The target is the RNA-binding protein KhpA from Chloroflexota, and the binder is a nanobody, numbered sequentially along the chain shown.

Target sequence: MAETSDRNEEDTRDFSDEDGSPVDAMREMIEYIARALASNPDNVSVTDEGDGDHIFLRLSVDDEDKGKVIGRNGRVAQSMRSLLRVAAVKTDTRVSLEID

Starting nanobody: DVQLVESGGGSVQAGGSLRLSCAASGKNFNLLALGWFRQAPGKEREGVAAGSSRSPRTYYADSVKGRFTVSLDNAENTVYLQMNSLKPEDTALYYCAASDMYLSFFIRPELYDYWGQGTQVTVSS

The two are predicted to dock like this:
Amino acid sequence: MAETSDRNEEDTRDFSDEDGSPVDAMREMIEYIARALASNPDNVSVTDEGDGDHIFLRLSVDDEDKGKVIGRNGRVAQSMRSLLRVAAVKTDTRVSLEID
Amino acid sequence: DVQLVESGGGSVQAGGSLRLSCAASGKNFNLLALGWFRQAPGKEREGVAAGSSRSPRTYYADSVKGRFTVSLDNAENTVYLQMNSLKPEDTALYYCAASDMYLSFFIRPELYDYWGQGTQVTVSS
Repeated sequence: MAETSDRNEEDTRDFSDEDGSPVDAMREMIEYIARALASNPDNVSVTDEGDGDHIFLRLSVDDEDKGKVIGRNGRVAQSMRSLLRVAAVKTDTRVSLEID
Repeated sequence: DVQLVESGGGSVQAGGSLRLSCAASGKNFNLLALGWFRQAPGKEREGVAAGSSRSPRTYYADSVKGRFTVSLDNAENTVYLQMNSLKPEDTALYYCAASDMYLSFFIRPELYDYWGQGTQVTVSS
């Protein structure tokens, strides 16, 4: 079936692998924001790990983009934390954010 | 709520050493970052050193690099600051702080939600 082609399978895999997990939603949100701000969006990465109901996200960006994801006086980083805190309440989880 | 209790402050002569400790306790808030700030009279509170329970990367202010060492005991939720080669410029009220966010290259008081009462460090010439 042509519906299982590699391009469609990756779309279907993303669709079929879409488990709606809170971790994936939070990770993708941070990745989207950071890529939008970075001069080198291809070097943005977000990883996740869990410890019970606590989600730890680690955002990594190029050195030249660190100021962009932090913002003046940390305002961008604080906004990302605020969004994560709201998402965590909605999904009854806890979240922490590290930026490297 | 998280409670932070500092200890280890005091007076020393220039060139001396002190070790600060800060124990975090309280409800089931898992802390990611524990760190040290300081405030001298008439100055703004500035970051000194910090670490993460999830990363070996540490932050140090340029003025203390090579002299101060931060370490965390994750099992005890305790952060230490070993201060060597102390200078009169290090005289300040030292605060422990904690957060659910950690930046290993950037530290500001606004990023930290929980604070201790402070412990005085005085370095005489």

Every structure here is modelled, and every statement about binding rests on computed interface scores, not on experiment.

## Design 1: Arg57 and Leu111

This design puts histidine in place of Arg57 and valine in place of Leu111. In the nanobody's CDR2, Arg57 forms a salt bridge with the target's Asp100. In CDR3, Leu111 packs against target Gln78, and its backbone hydrogen-bonds to Arg81.

The design is much less likely to bind, by the model, so the parent sequence stays as it was. His57 only grazes Glu98 and Asp100, while Val111 keeps the backbone bond but loses the packing on Gln78. Weaker charge pairing and a shorter side chain may both contribute; the pair can't be separated.

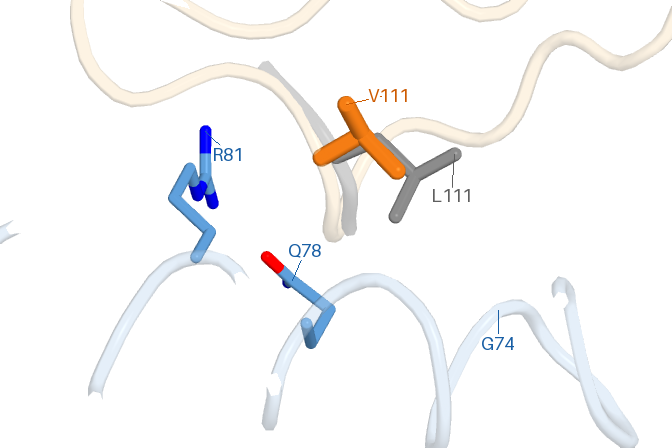
Valine in place of Leu111, near target residues Gly74, Gln78 and Arg81; the old side chain is gray, the new one orange and the target blue. Dashes in these pictures mark polar contacts in a single prediction; the text follows the consensus of the predictions, so the two can differ.

## Design 2: Leu111

Here threonine alone takes the place of Leu111, the CDR3 residue resting on target Gln78.

Predicted affinity falls sharply, and the parent sequence is kept. The model finds no reliable placement for Thr111. Threonine is smaller and more polar than leucine, so it probably makes a poorer packing partner here.

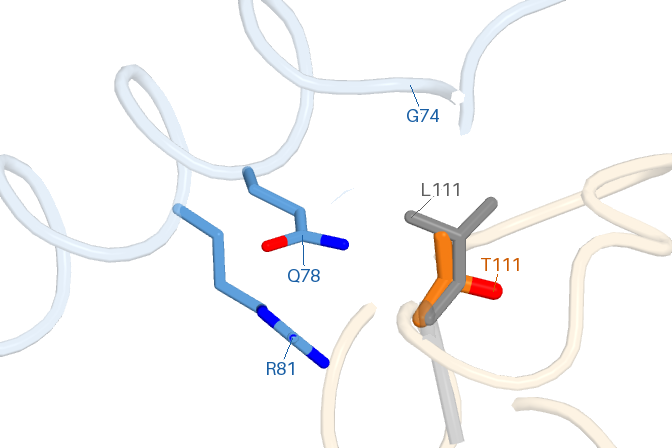
Threonine in place of Leu111, laid onto the parent's pose, near target residues Gly74, Gln78 and Arg81.

## Design 3: Met101 and Tyr102

Two neighbours in CDR3 change: isoleucine in place of Met101 and phenylalanine in place of Tyr102. Met101 packs on the target's Ala77, Arg81 and Leu97. Tyr102 packs on Glu98 and makes backbone-to-backbone hydrogen bonds with Leu97 and Ile99.

Predicted affinity rises, and both substitutions enter the parent sequence. The listed contacts are unchanged at both positions. A likely reason is that the new side chains keep the hydrophobic character of this patch, while the lost tyrosine hydroxyl had no listed bond to the target.

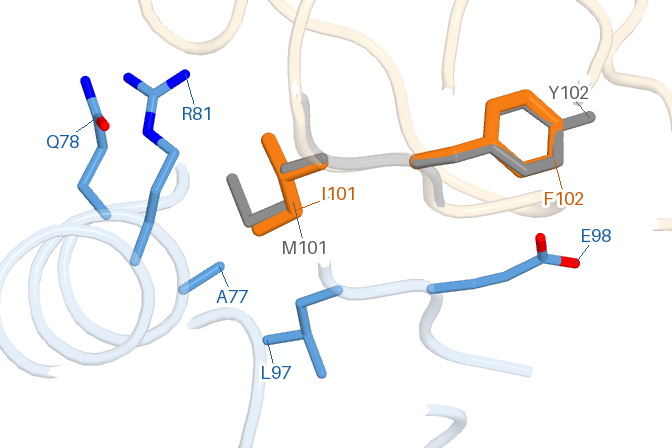
Isoleucine in place of Met101 and phenylalanine in place of Tyr102, near target residues Ala77, Gln78, Arg81, Leu97 and Glu98.

## Design 4: Leu103

Glutamine goes in place of Leu103, a CDR3 residue that packs on two greasy target side chains, Ile70 and Ile99.

By the model, this design is far less likely to bind, and the parent sequence is unchanged. Gln103 has no dependable modelled position. Putting a polar side chain against two isoleucines probably costs hydrophobic contact.

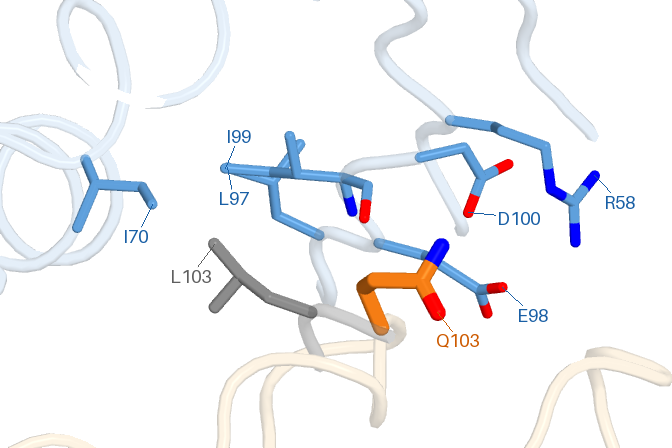
Glutamine in place of Leu103, laid onto the parent's pose, near target residues Arg58, Ile70, Leu97, Glu98, Ile99 and Asp100.

## Design 5: Asp100

Tyrosine replaces the nanobody's own Asp100, in CDR3. This acid forms salt bridges with target Arg81 and Arg85, packs on Arg81 and Ser96, and shares a backbone-to-backbone hydrogen bond with Leu97.

Predicted affinity is much lower, so the substitution is dropped. Tyr100 still packs on Arg81 and keeps the backbone bond, but the salt bridges are gone, as is neighbouring Ser99's hydrogen bond to Arg81. The likeliest cost is the negative charge that faced two arginines.

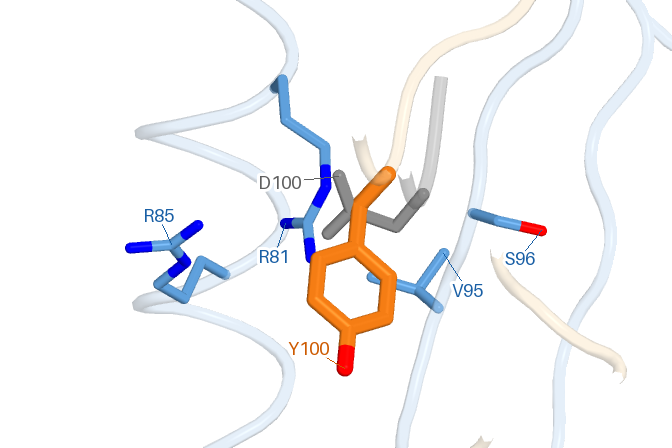
Tyrosine in place of the nanobody's Asp100, near target residues Arg81, Arg85, Val95 and Ser96.

## Design 6: Ser52 and Phe105

Isoleucine stands in place of Ser52 and tyrosine in place of Phe105. Ser52, in CDR2, hydrogen-bonds to target Glu98. Phe105, in CDR3, packs on Lys66, Ile70, Ile99 and Asp100.

The model rates this design far less likely to bind, and the parent sequence carries on. Neither new side chain is placed with confidence. Isoleucine cannot replace serine's hydrogen bond, which may matter, but the share of each substitution is unknown.

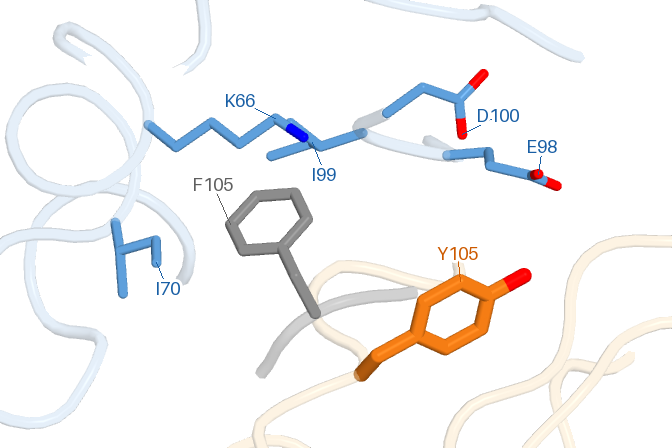
Tyrosine in place of Phe105, laid onto the parent's pose, near target residues Lys66, Ile70, Glu98, Ile99 and Asp100.

## Design 7: Asn30

Methionine goes in place of Asn30, in CDR1. The asparagine makes only light contact with target Asp51, His54, Phe56 and Arg94.

Despite those modest contacts, predicted affinity drops a long way, and Asn30 stays. Met30 has no trustworthy pose. The surroundings are largely polar, so a greasy side chain may be poorly matched, though the contacts alone hardly explain so large a fall.

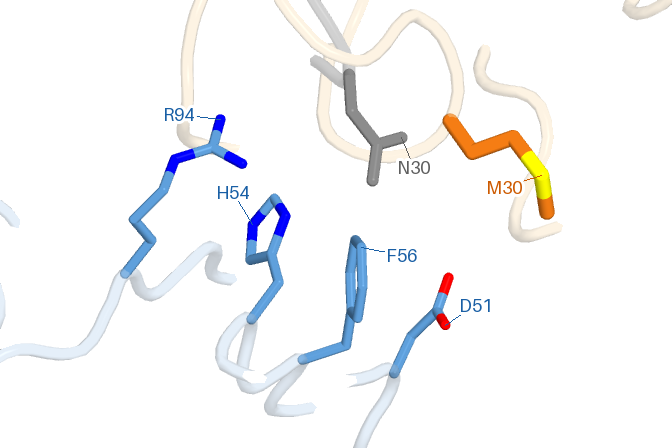
Methionine in place of Asn30, laid onto the parent's pose, near target residues Asp51, His54, Phe56 and Arg94.

## Design 8: Arg54 and Leu103

Threonine replaces Arg54 and asparagine replaces Leu103. Arg54, in CDR2, forms salt bridges with target Glu49 and Asp51, packs on Phe56, and hydrogen-bonds to Arg58 through its backbone. Leu103 again sits on Ile70 and Ile99.

This design is much less likely to bind, by the model, and the parent sequence remains. Neither new residue settles into a clear position. Threonine lacks arginine's charge and asparagine lacks leucine's greasiness, so either could be responsible.

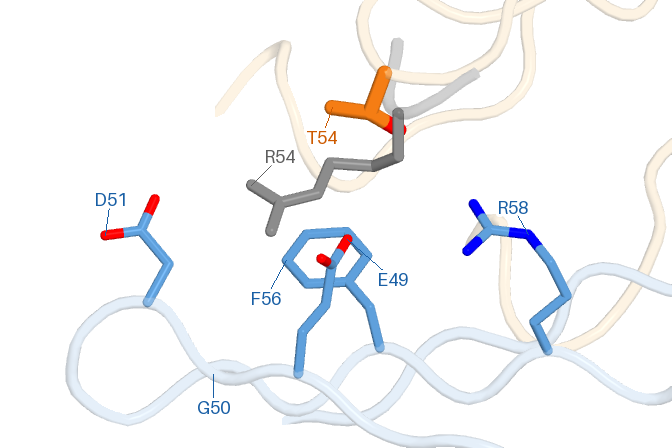
Threonine in place of Arg54, laid onto the parent's pose, near target residues Glu49, Gly50, Asp51, Phe56 and Arg58.

## Design 9: Asn30 and Ser104

Leucine takes the place of Asn30, and tryptophan the place of Ser104, a CDR3 residue that lightly touches target Ile99 and Asp100.

Predicted affinity is far lower, and neither substitution is kept. Trp104 gains a hydrogen bond and packing with Asp100, and the nanobody's Leu31 gains contacts with His54 and Ser96. Leu30, however, has no steady contact, and Leu32 loses its packing on Phe56, Ser96 and Leu97. That lost hydrophobic contact may outweigh the gains.

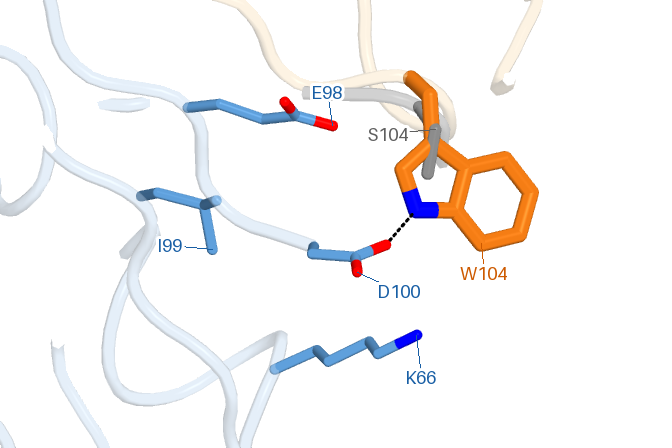
Tryptophan in place of Ser104, near target residues Lys66, Glu98, Ile99 and Asp100.

## Design 10: Ser99 and Phe106

Arginine replaces Ser99 and isoleucine replaces Phe106, both in CDR3. Ser99 hydrogen-bonds to target Arg81; Phe106 packs on Ile70, Asn73 and Gly74.

By the model, binding becomes much less likely, and the parent sequence holds. Neither new side chain is confidently placed. Arginine brings positive charge towards Arg81, a plausible source of repulsion, but Ile106 could also contribute.

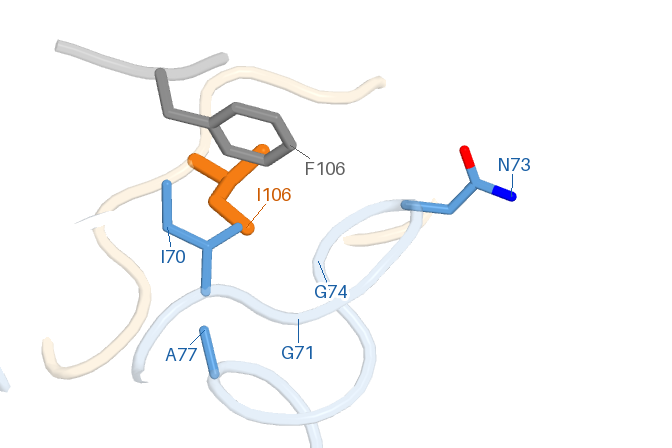
Isoleucine in place of Phe106, laid onto the parent's pose, near target residues Ile70, Gly71, Asn73, Gly74 and Ala77.

## Design 11: Ser104 and Phe106

Isoleucine goes in place of Ser104, beside target Ile99 and Asp100, and tryptophan in place of Phe106, on Ile70, Asn73 and Gly74.

Predicted affinity again falls steeply, leaving the parent sequence intact. The model is unsure where either side chain goes. Both are bulkier than what they replace, which may strain the fit, but the contacts don't settle it.

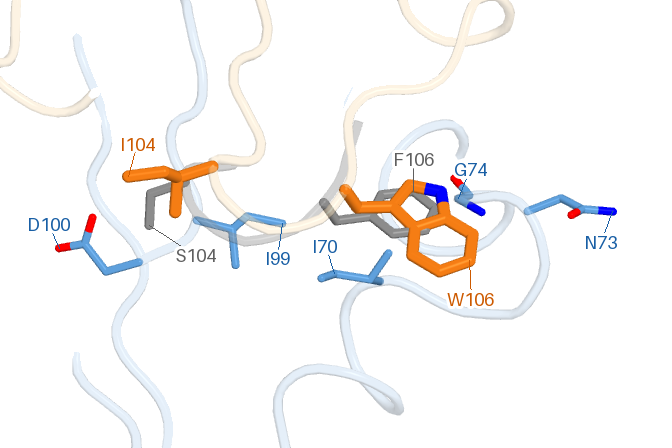
Tryptophan in place of Phe106 and isoleucine in place of Ser104, near target residues Ile70, Asn73, Gly74, Ile99 and Asp100.

## Design 12: Ser99 and Phe102

Threonine replaces Ser99, the hydrogen-bonding partner of target Arg81. Tyrosine returns in place of Phe102, which packs on Glu98 and pairs with Leu97 and Ile99 through its backbone.

The model makes this design far less likely to bind, and it is set aside. Tyr102 keeps every listed contact, whereas Thr99 merely grazes Arg81 and Leu32 loses its packing on Phe56, Ser96 and Leu97. Lost hydrophobic packing is a likely factor, though neither substitution can be singled out.

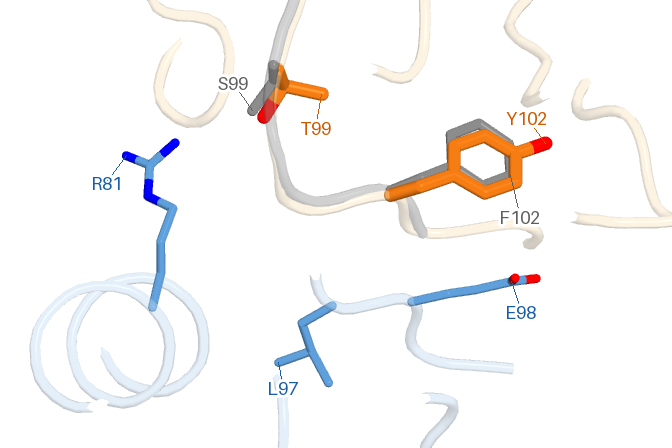
Tyrosine in place of Phe102 and threonine in place of Ser99, near target residues Arg81, Leu97 and Glu98.

## Design 13: Arg57 and Asp100

Two charged residues change but keep their sign: lysine in place of Arg57, which pairs with the target's Asp100, and glutamate in place of the nanobody's Asp100, which pairs with Arg81 and Arg85.

Predicted affinity is much lower, and the parent sequence stays. Lys57 only skims Glu98 and Asp100. Glu100 keeps its backbone bond to Leu97 but forms its salt bridge with Arg94 instead. Glutamate's extra length may suit this spot poorly, so charge alone seems insufficient.

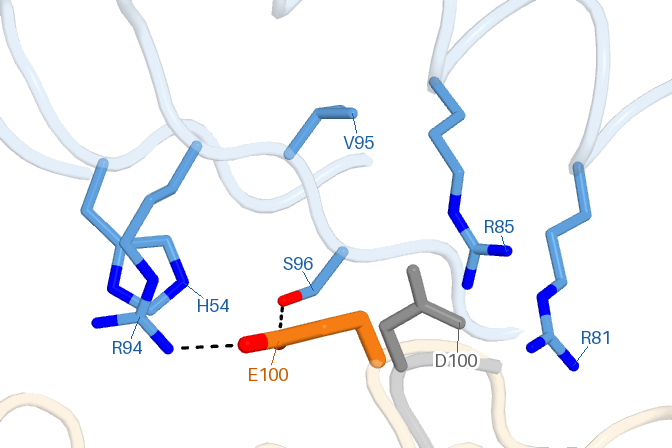
Glutamate in place of the nanobody's Asp100, near target residues His54, Arg81, Arg85, Arg94, Val95 and Ser96.

## Design 14: Phe106

Glutamate, on its own, replaces Phe106, the CDR3 aromatic on target Ile70, Asn73 and Gly74.

This design is more likely to bind, by the model, and Glu106 joins the parent sequence. The new side chain hardly meets Ile70, and Arg108 loses its contacts with Asn73. Elsewhere, Arg57 gains a salt bridge with Glu98 and Ser104 a backbone pairing with Ile99. These gains may help, but the contacts don't clearly explain the result.

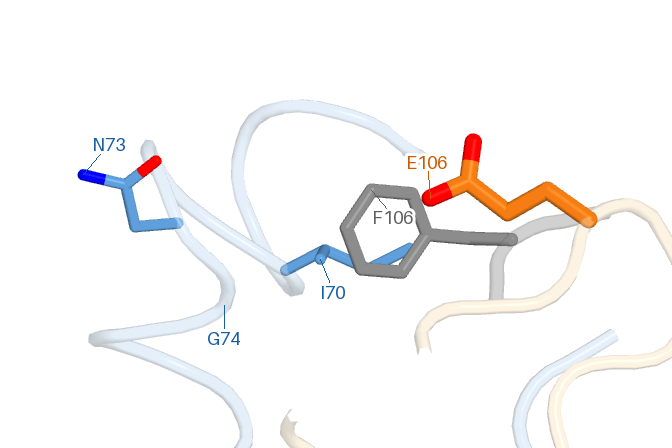
Glutamate in place of Phe106, near target residues Ile70, Asn73 and Gly74.

## Design 15: Pro56 and Arg108

Glycine replaces Pro56, a CDR2 residue with no steady target contact, and leucine replaces Arg108, a CDR3 residue lightly touching Ile70, Gly71, Asn73 and Gly74.

Predicted affinity is higher, and both substitutions are carried forward. Gly56 still touches nothing steadily, Leu108 makes similarly light contacts, and Glu110 loses its packing on Asn73. Nothing in these contacts accounts for the improvement.

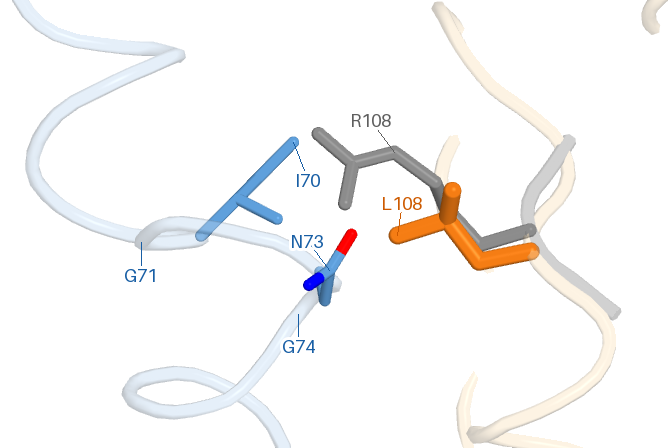
Leucine in place of Arg108, near target residues Ile70, Gly71, Asn73 and Gly74.

## Design 16: Arg57

Glutamine replaces Arg57, which now forms salt bridges with target Glu98 and Asp100 while sitting close to the like-charged Arg58.

Predicted affinity is essentially unchanged, so the parent sequence keeps its arginine. Gln57 hydrogen-bonds to both Glu98 and Asp100. Those bonds, and relief from the nearby positive charge, may offset the lost salt bridges.

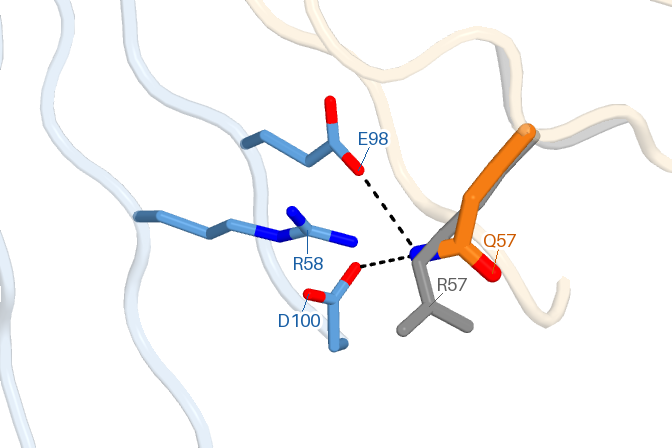
Glutamine in place of Arg57, near target residues Arg58, Glu98 and Asp100.

## The best design

The best design is the parent sequence left standing, with Gly56, Ile101, Phe102, Glu106 and Leu108. Its predicted affinity is far higher than the starting nanobody's.

Final nanobody: DVQLVESGGGSVQAGGSLRLSCAASGKNFNLLALGWFRQAPGKEREGVAAGSSRSGRTYYADSVKGRFTVSLDNAENTVYLQMNSLKPEDTALYYCAASDIFLSFEILPELYDYWGQGTQVTVSS

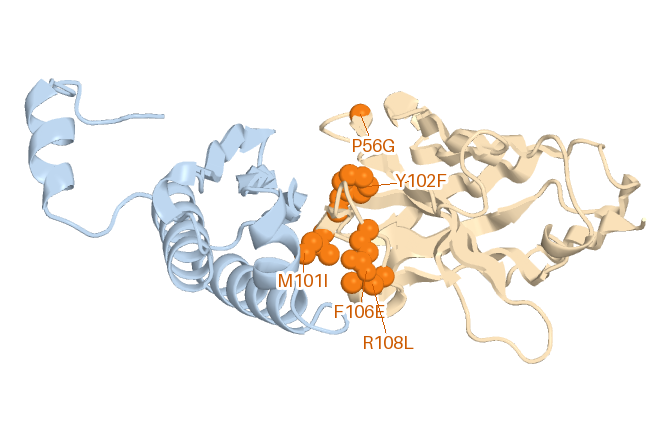
The whole final complex, with the target pale blue, the nanobody pale orange and the side chains that differ from the start shown as orange spheres.

## What this target wants from a binder

The predictions favor a greasy CDR3 core. Leu103 belongs against Ile70 and Ile99, where glutamine alone fares badly, and Leu111 belongs beside Gln78, where threonine alone does too. Isoleucine at 101 and phenylalanine at 102 do well together, though neither is tested alone.

Next to that core, the nanobody's Asp100 should face Arg81 and Arg85. Tyrosine fails there by itself; glutamate fails only alongside another change, so the case for aspartate's exact length is weaker. In CDR1, asparagine at 30 is favored over methionine, and probably over leucine.

Position 57 accepts arginine or glutamine, both able to engage Glu98 and Asp100. The poor showings of histidine and lysine came in pairs and remain unassigned. Position 106 favors glutamate over phenylalanine, so filling that edge with bulk isn't required.

Changes at Ser52, Arg54, Ser99, Ser104 and Phe105 fared badly only in combination, so keeping those residues is the cautious choice, not a proven need. Glycine at 56 and leucine at 108 help as a pair, for reasons the contacts don't show.